# Editing a nanobody against a DUF3194 domain-containing protein

The target was a DUF3194 domain-containing protein from Candidatus Verstraetearchaeota archaeon.

Target sequence: MSLGQETVRQICEEAEKAARKFIFSKVKKRYIRNLIVEVLAEQSEEQGLQFTVSIELDVHPIFRGEIKKLVDEATNVALKVIDNNMKVLKHEEKASQRT

Starting nanobody, numbered sequentially along the chain: QVQLVESGGGLVQAGGSLRLSCAASGRTFSIKLMGWFRQAQGKEREFVATIKLVYNILYYTNSVKGRFTISRDDATNTVYLQMNSLKPEDTAIYYCAALRDDDWDLFMKGEGVDYWGQGTQVTVSS

Here is the predicted structure of the unmutated complex.
């Protein structure tokens, strides 16, 4: 059983949900033709645990906002969720080791 | 004061690979984000990839996802960009960048970057 495996999956899901929520707050769903939000975690011997954020957004042409800017902002929302969760986990690991 | 030195650029055929290196020296302890930008002739400099050094959180611009991998070596304060399946549209000067703040928006916009390297040319021929 991996100590962090379920937690890492939950972080990815939370980050994906936050990014989707942000996009829906800016673009009504009826204008969204395709939305893929993917947050992946990988374990590497060389680099340890790493996260990658990927967002694809395709909207109806009647929507006149800048799509690239929206994707970048939604990506930042996902990255902040990951960052905050990792900060908390690092603090919890240090406290546990000092028992 | 931080100095960034890029290396690894060159000429390669489409479908090929290159690995860029960015060695950081000086007061590197304050660096929280590092990454890569590129500028093709006649275009604005654009964000390529970044890594948040404390938590190993990676982000890539959409056009390079699946082909480029950013990584680091903490022992040498070096960040790498492994570029695979190169296309002619990847031709550009690639710049290493570093930020002392951990603000993703500042980094990705390029407007808040504290340190820039001199750049290394990558040319991908058809």
């Amino acid at each position: 059983m991996s100590l962090g495996q379920e937690t890492v999956r939950q972080i990815c899901e939370e980050a994906e949900k936050a990014a989707r929520k942000f996009i829906f707050s800016k673009v009504k769903k009826r204008y969204i033709r395709n939305l893929i939000v993917e947050v992946l975690a990988e374990q590497s011997e060389e680099q340890g645990l790493q996260f990658t954020v990927s967002i694809e957004l395709d909207v109806h042409p009647i929507f006149r906002g800048e799509i690239k800017k929206l994707v970048d902002e939604a990506t930042n929302v996902a990255l902040k969720v990951i960052d905050n969760n990792m900060k908390v986990l690092k603090h919890e690991e240090k406290a546990s080791q000092r028992t | 004061q931080v100095q960034l030195v890029e290396s690894g650029g060159g000429l390669v055929q489409a479908g090929g690979s290159l690995r860029l290196s960015c060695a950081a020296s000086g007061r590197t302890f304050s660096i929280k984000l590092m990454g890569w930008f590129r500028q093709a002739q006649g275009k604005e400099r654009e964000f390529v990839a970044t890594i948040k050094l404390v938590y190993n959180i990676l982000y890539y611009t959409n056009s390079v996802k699946g082909r480029f991998t950013i990584s680091r070596d903490d022992a040498t304060n070096t960040v790498y960009l492994q570029m695979n399946s190169l296309k002619p549209e990847d031709t550009a000067i690639y710049y290493c960048a570093a930020l002392r703040d951990d603000d993703w928006d500042l980094f990705m916009k390029g407007e808040g970057v504290d340190y820039w390297g001199q750049g290394t040319q990558v040319t991908v021929s058809s």

All structures were predicted, and whether an edit strengthened, weakened or maintained binding was decided by computation rather than measurement.

## 1. N56G

The first candidate removed the side chain of N56, a CDR2 residue hydrogen-bonded to the backbone of target Q47. It ranked level with the starting design, which remained the reference. G56 formed a backbone hydrogen bond with target F51, while binder I57 gained contact with F51 and binder L58 paired with the backbone of target V53. The asparagine side chain thus appeared dispensable.

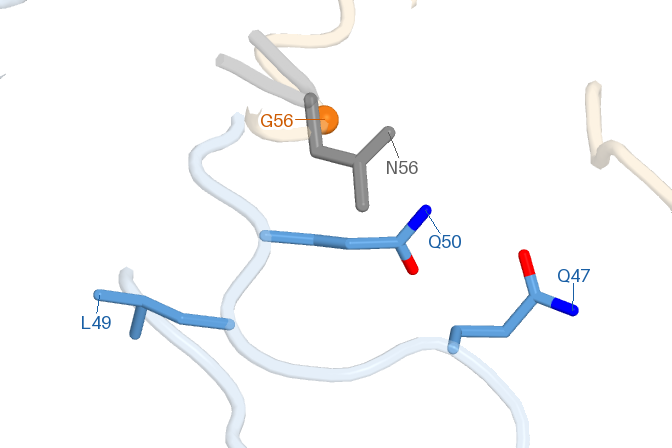
N56G beside target Q47, L49 and Q50, with the old side chain in gray, the new in orange and target residues in blue. These views use one predicted model apiece and draw its polar contacts as dashes; a bond that most other predictions lack is treated as absent in the text.

## 2. L58W

L58, also in CDR2, rested against Q50 and shared a backbone hydrogen bond with F51, both in a target strand. With tryptophan here the design ranked lower, and no reliable complex was predicted. The large indole may not fit beside the paired backbones.

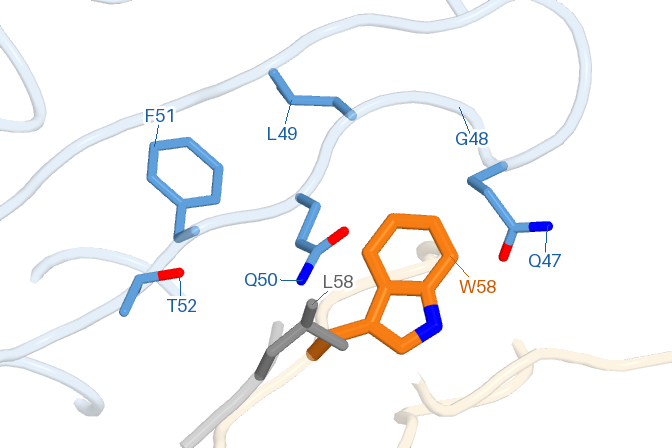
L58W with target residues Q47 through T52.

## 3. I57F

Phenylalanine replaced I57, the CDR2 residue lying against I82 and D83 of a target helix. This candidate ranked below the reference. Its placement was uncertain, so crowding by the ring is only a possible explanation.

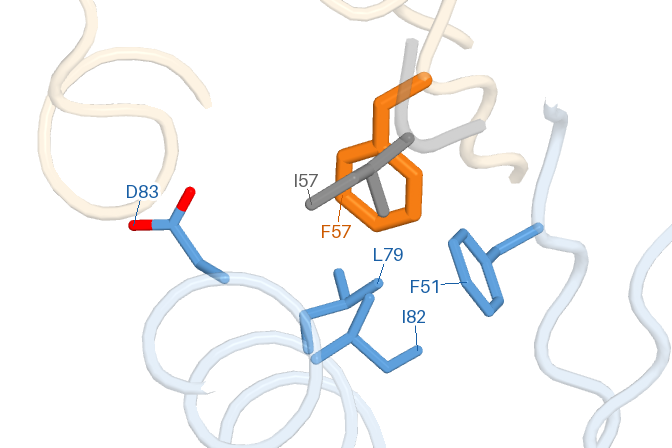
I57F and target F51, L79, I82 and D83.

## 4. D105L/M108F

Two CDR3 residues changed together: D105, which grazed target N76, and M108, which grazed D72 and N76. The candidate ranked higher and became the reference.

L105 now packed against target D72 and N76, and F108 against D72 and T75. In CDR2, N56 and L58 gained backbone hydrogen bonds with target F51 and V53, respectively. The hydrophobic side chains probably covered the helix better, and losing an aspartate near acidic D72 may have helped, but this candidate could not separate the two edits.

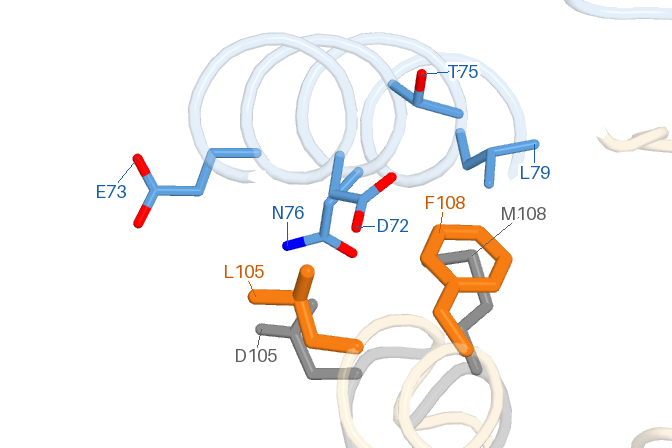
D105L/M108F facing target D72, E73, T75, N76 and L79.

## 5. I57F

The same phenylalanine edit was made in the new reference, where I57 touched target F51, L79, I82 and D83. The design ranked far lower, again without a dependable binding position. This largely hydrophobic site between strand and helix may suit isoleucine's shape better than a rigid ring.

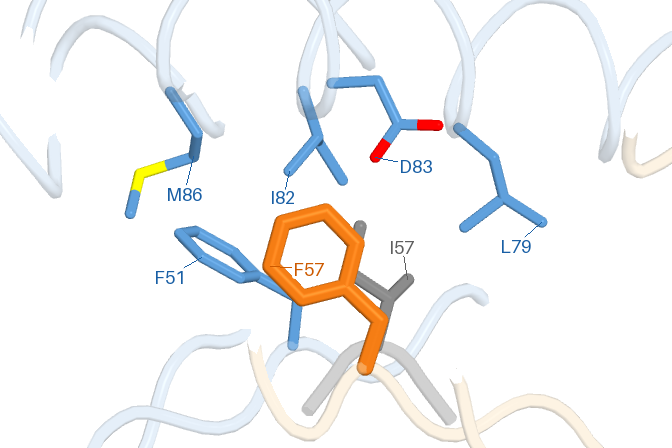
I57F among target F51, L79, I82, D83 and M86.

## 6. I57N/L58I

Asparagine replaced I57 at that site, and isoleucine replaced L58, which touched target Q50 and paired with the backbones of F51 and V53. Together the edits ranked lower. I58 kept the leucine's contacts, whereas N57 exchanged its packing for a hydrogen bond to target D83, and binder D102 no longer lay close to D83. Lost hydrophobic packing is a plausible cause, although neither edit was tested alone.

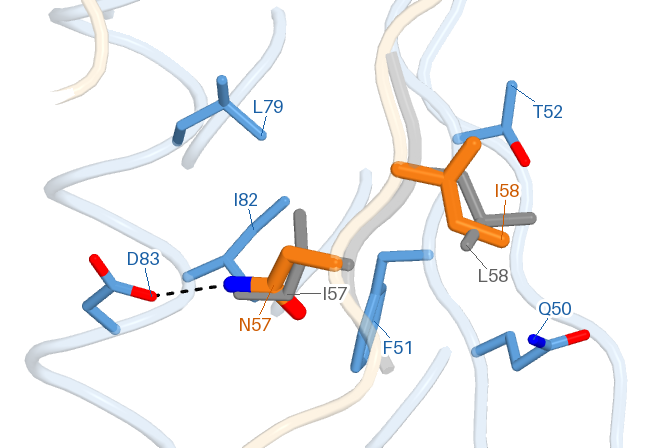
I57N/L58I with target Q50, F51, T52, L79, I82 and D83.

## 7. I57P

Proline took the place of I57, which contacted target F51, L79, I82 and D83. The candidate ranked far below the reference, and its position on the target could not be trusted. Proline restricts the backbone and might have disturbed the strand pairing on either side, as well as giving up the isoleucine's fit.

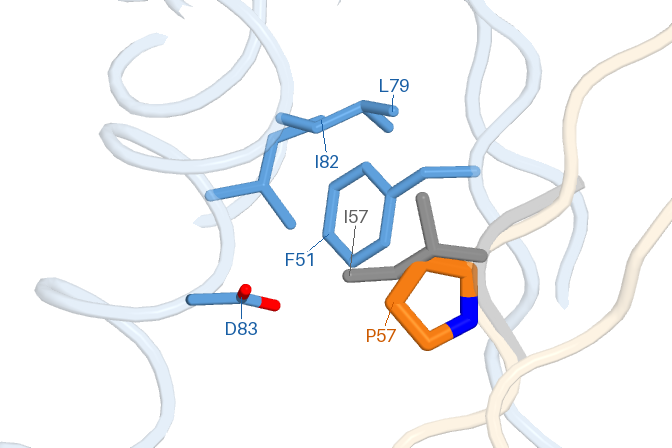
I57P near target F51, L79, I82 and D83.

## 8. N56R/D102N

In the reference, N56 packed against target Q50 and hydrogen-bonded to the backbones of Q47 and F51. D102, in CDR3, formed a salt bridge with target K87 but lay near the like charge of D83. Changing them to arginine and asparagine left the ranking essentially unchanged, and neither edit was retained.

R56 preserved the earlier contacts and added packing and a hydrogen bond with Q47, while N102 only brushed D83. Losing the salt bridge may have offset the relief from repulsion, though the separate effects were unresolved.

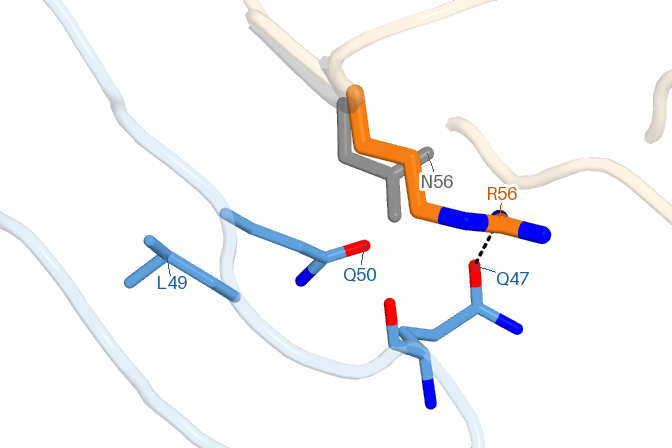
N56R beside target Q47, L49 and Q50.

## 9. L58A

Alanine shortened binder L58, whose side chain touched target Q50. The design ranked alongside the reference without replacing it. The packing disappeared, but backbone bonds to target F51 and V53 survived, and binder N56 gained hydrogen bonds with L49 and Q50, as did binder I70 with Q50. Position 58 seemed to contribute mainly through its backbone.

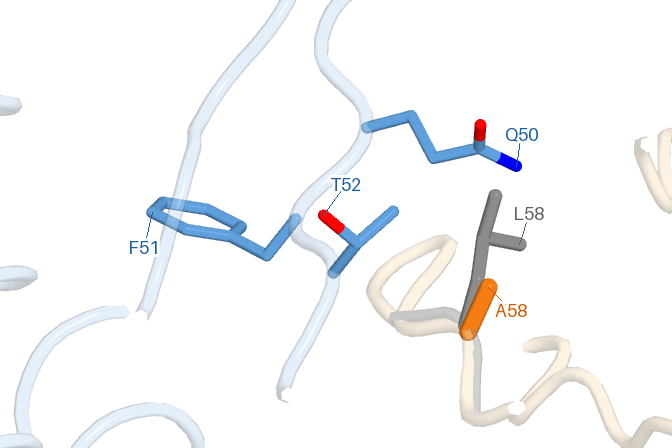
L58A opposite target Q50, F51 and T52.

## 10. N56L

Leucine was substituted for N56, the binder residue contacting target Q47, Q50 and F51. The ranking held steady, and the reference stayed. L56 merely packed against Q47, suggesting that the asparagine's hydrogen bonds were not essential.

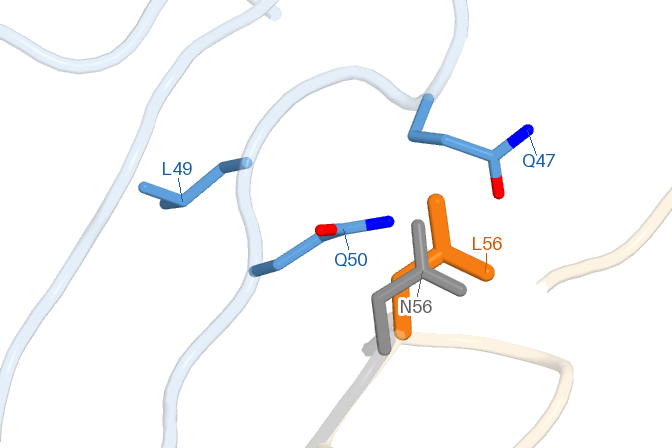
N56L with target Q47, L49 and Q50.

## 11. I51Y

I51, in CDR2, had no consistent contact with the target. Tyrosine at this position ranked lower. It made only glancing contact with target Q47 and Q50, which does not explain the decline; the ring may have disrupted the nanobody's own packing.

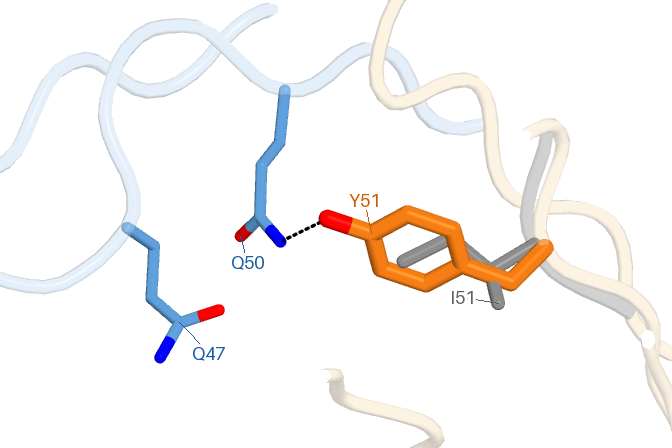
I51Y near target Q47 and Q50.

## 12. L58T

Small, polar threonine replaced L58, beside target Q50 and paired with F51 and V53. The candidate ranked about equally with the reference and was not kept. T58 retained these contacts and added hydrogen bonds to target T52 and the F51 backbone, while binder I70 and S71 engaged Q50 and Q47, respectively. Threonine suits strands, but its extra bonds may only have replaced bonds to water.

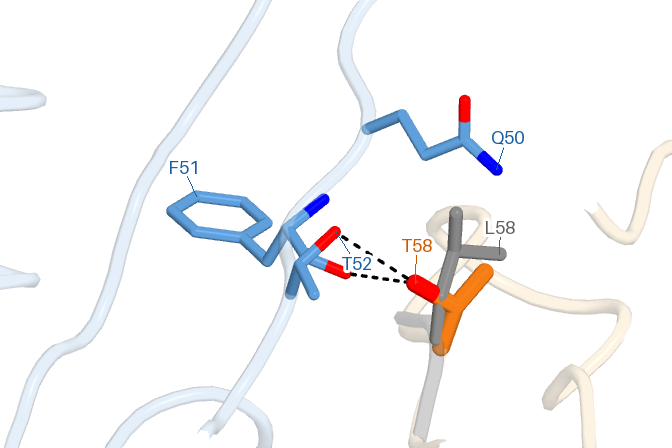
L58T alongside target Q50, F51 and T52.

## 13. L58F

This edit put phenylalanine in place of L58, with its Q50 packing and its backbone bonds to target F51 and V53. A lower ranking followed. F58 still touched Q50 and paired with F51, but the V53 bond was lost. Taken with the tryptophan result, this suggested that aromatic bulk interferes with strand pairing.

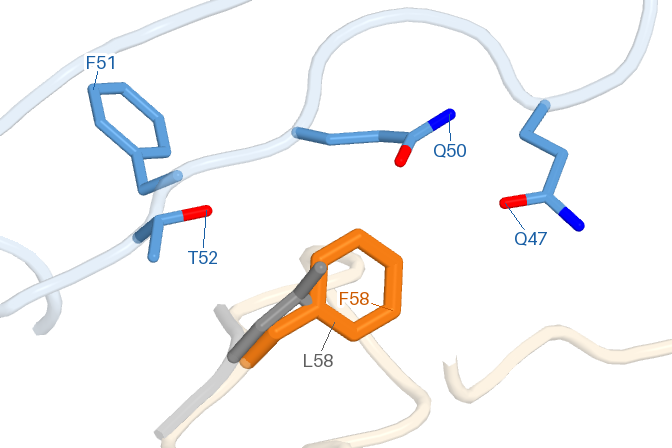
L58F and target Q47, Q50, F51 and T52.

## 14. L105Q

L105, packed against target D72 and N76, became glutamine, and the design ranked lower. Q105 only skimmed target E73 and N76, although binder Y59 gained a hydrogen bond to T75. Since glutamine is uncharged, position 105 probably benefited from leucine's hydrophobic packing, beyond simply lacking the original aspartate.

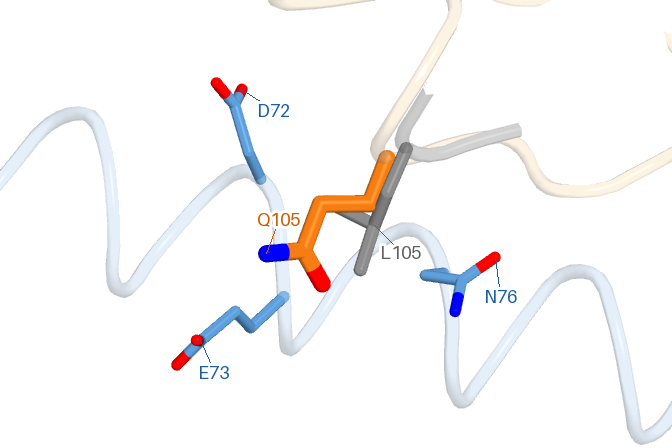
L105Q facing target D72, E73 and N76.

## 15. K52R

K52, in CDR2, lay against target D83 and formed a salt bridge with it. The arginine candidate ranked higher and took over as the reference. R52 kept the salt bridge, although it came near the positive charge of target K87, and binder W104 gained packing against K80. The broad guanidinium group may engage the carboxylate better than lysine's amine does.

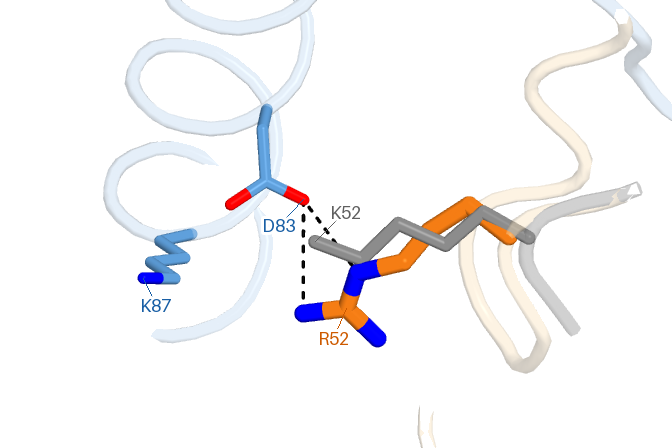
K52R with target D83 and K87.

## 16. D102A

Alanine replaced binder D102, which still sat near target D83 while forming a salt bridge with K87. The design ranked far higher, becoming the reference. The backbones of A102 and W104 now hydrogen-bonded to target K80 and N76, respectively, and R52 was no longer close to K87.

Relief of repulsion with D83 probably helped. However, D102N had also removed the charge without a gain, albeit alongside N56R and before K52R. Alanine's small size may therefore have mattered too, letting CDR3 settle against the helix.

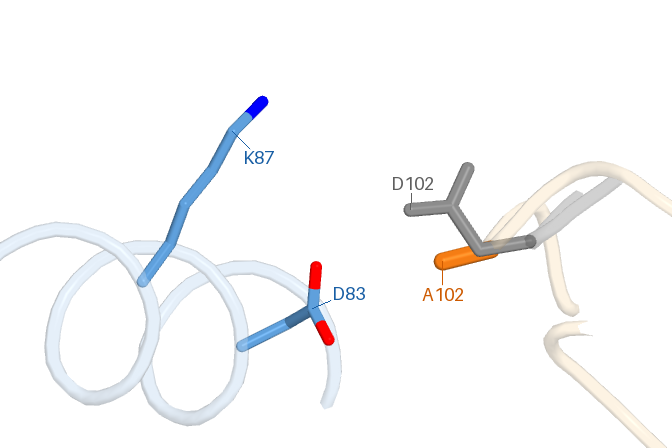
D102A near target D83 and K87.

## 17. I57L

I57, which in this reference touched target I82 and D83, was changed to its isomer leucine. The candidate ranked far lower. L57 reached target F51 and L79 as well as I82 and D83, while binder Y55 lost its packing against D83. These contacts do not readily explain so large a drop, but isoleucine's branch next to the backbone may favor the required local shape.

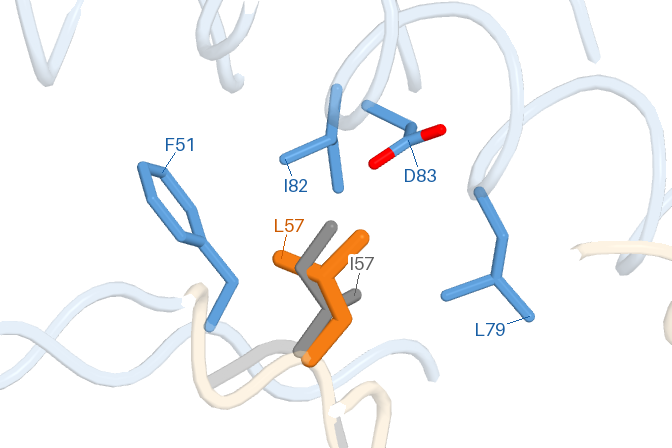
I57L among target F51, L79, I82 and D83.

## What the predictions favor

The best design carried K52R/D102A/D105L/M108F. It ranked far higher than the starting nanobody, and its interface was predicted with confidence.

Final sequence: QVQLVESGGGLVQAGGSLRLSCAASGRTFSIKLMGWFRQAQGKEREFVATIRLVYNILYYTNSVKGRFTISRDDATNTVYLQMNSLKPEDTAIYYCAALRDADWLLFFKGEGVDYWGQGTQVTVSS

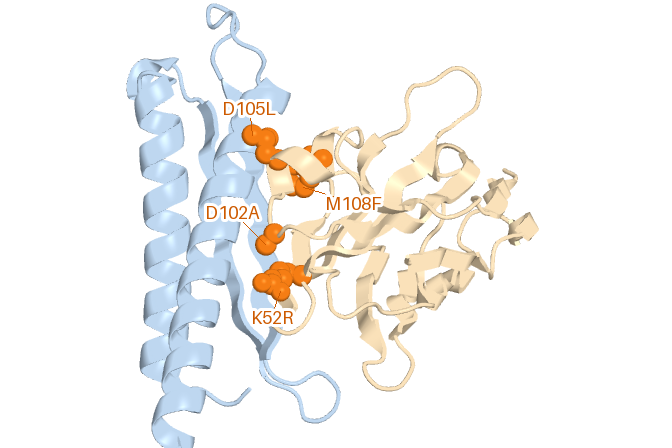
The final complex, with the target in pale blue, the binder in pale orange and side chains that differ from the start as orange spheres.

Along the target strand, the predictions favor backbone pairing from binder positions 56 and 58 to F51 and V53. Position 56 tolerated varied side chains, and position 58 accepted leucine, alanine or threonine. Between them, position 57 favored isoleucine, packed against target I82 and D83, over every alternative tried.

Along the helix, they favor arginine at binder position 52 opposite D83, small uncharged alanine at 102, and leucine at 105 against D72, E73 and N76. Phenylalanine at 108 covered D72 and T75, although its benefit was never isolated. Binder Y55, Y59 and W104 also packed against the helix, and framework Y60 and K65 met target T52 and S54, but none of these five was edited.

The predictions argue against replacing binder I57, even with leucine, and against aromatic residues at 58, tyrosine at 51, glutamine at 105 and aspartate at 102. Additional contacts alone did not ensure stronger predicted binding.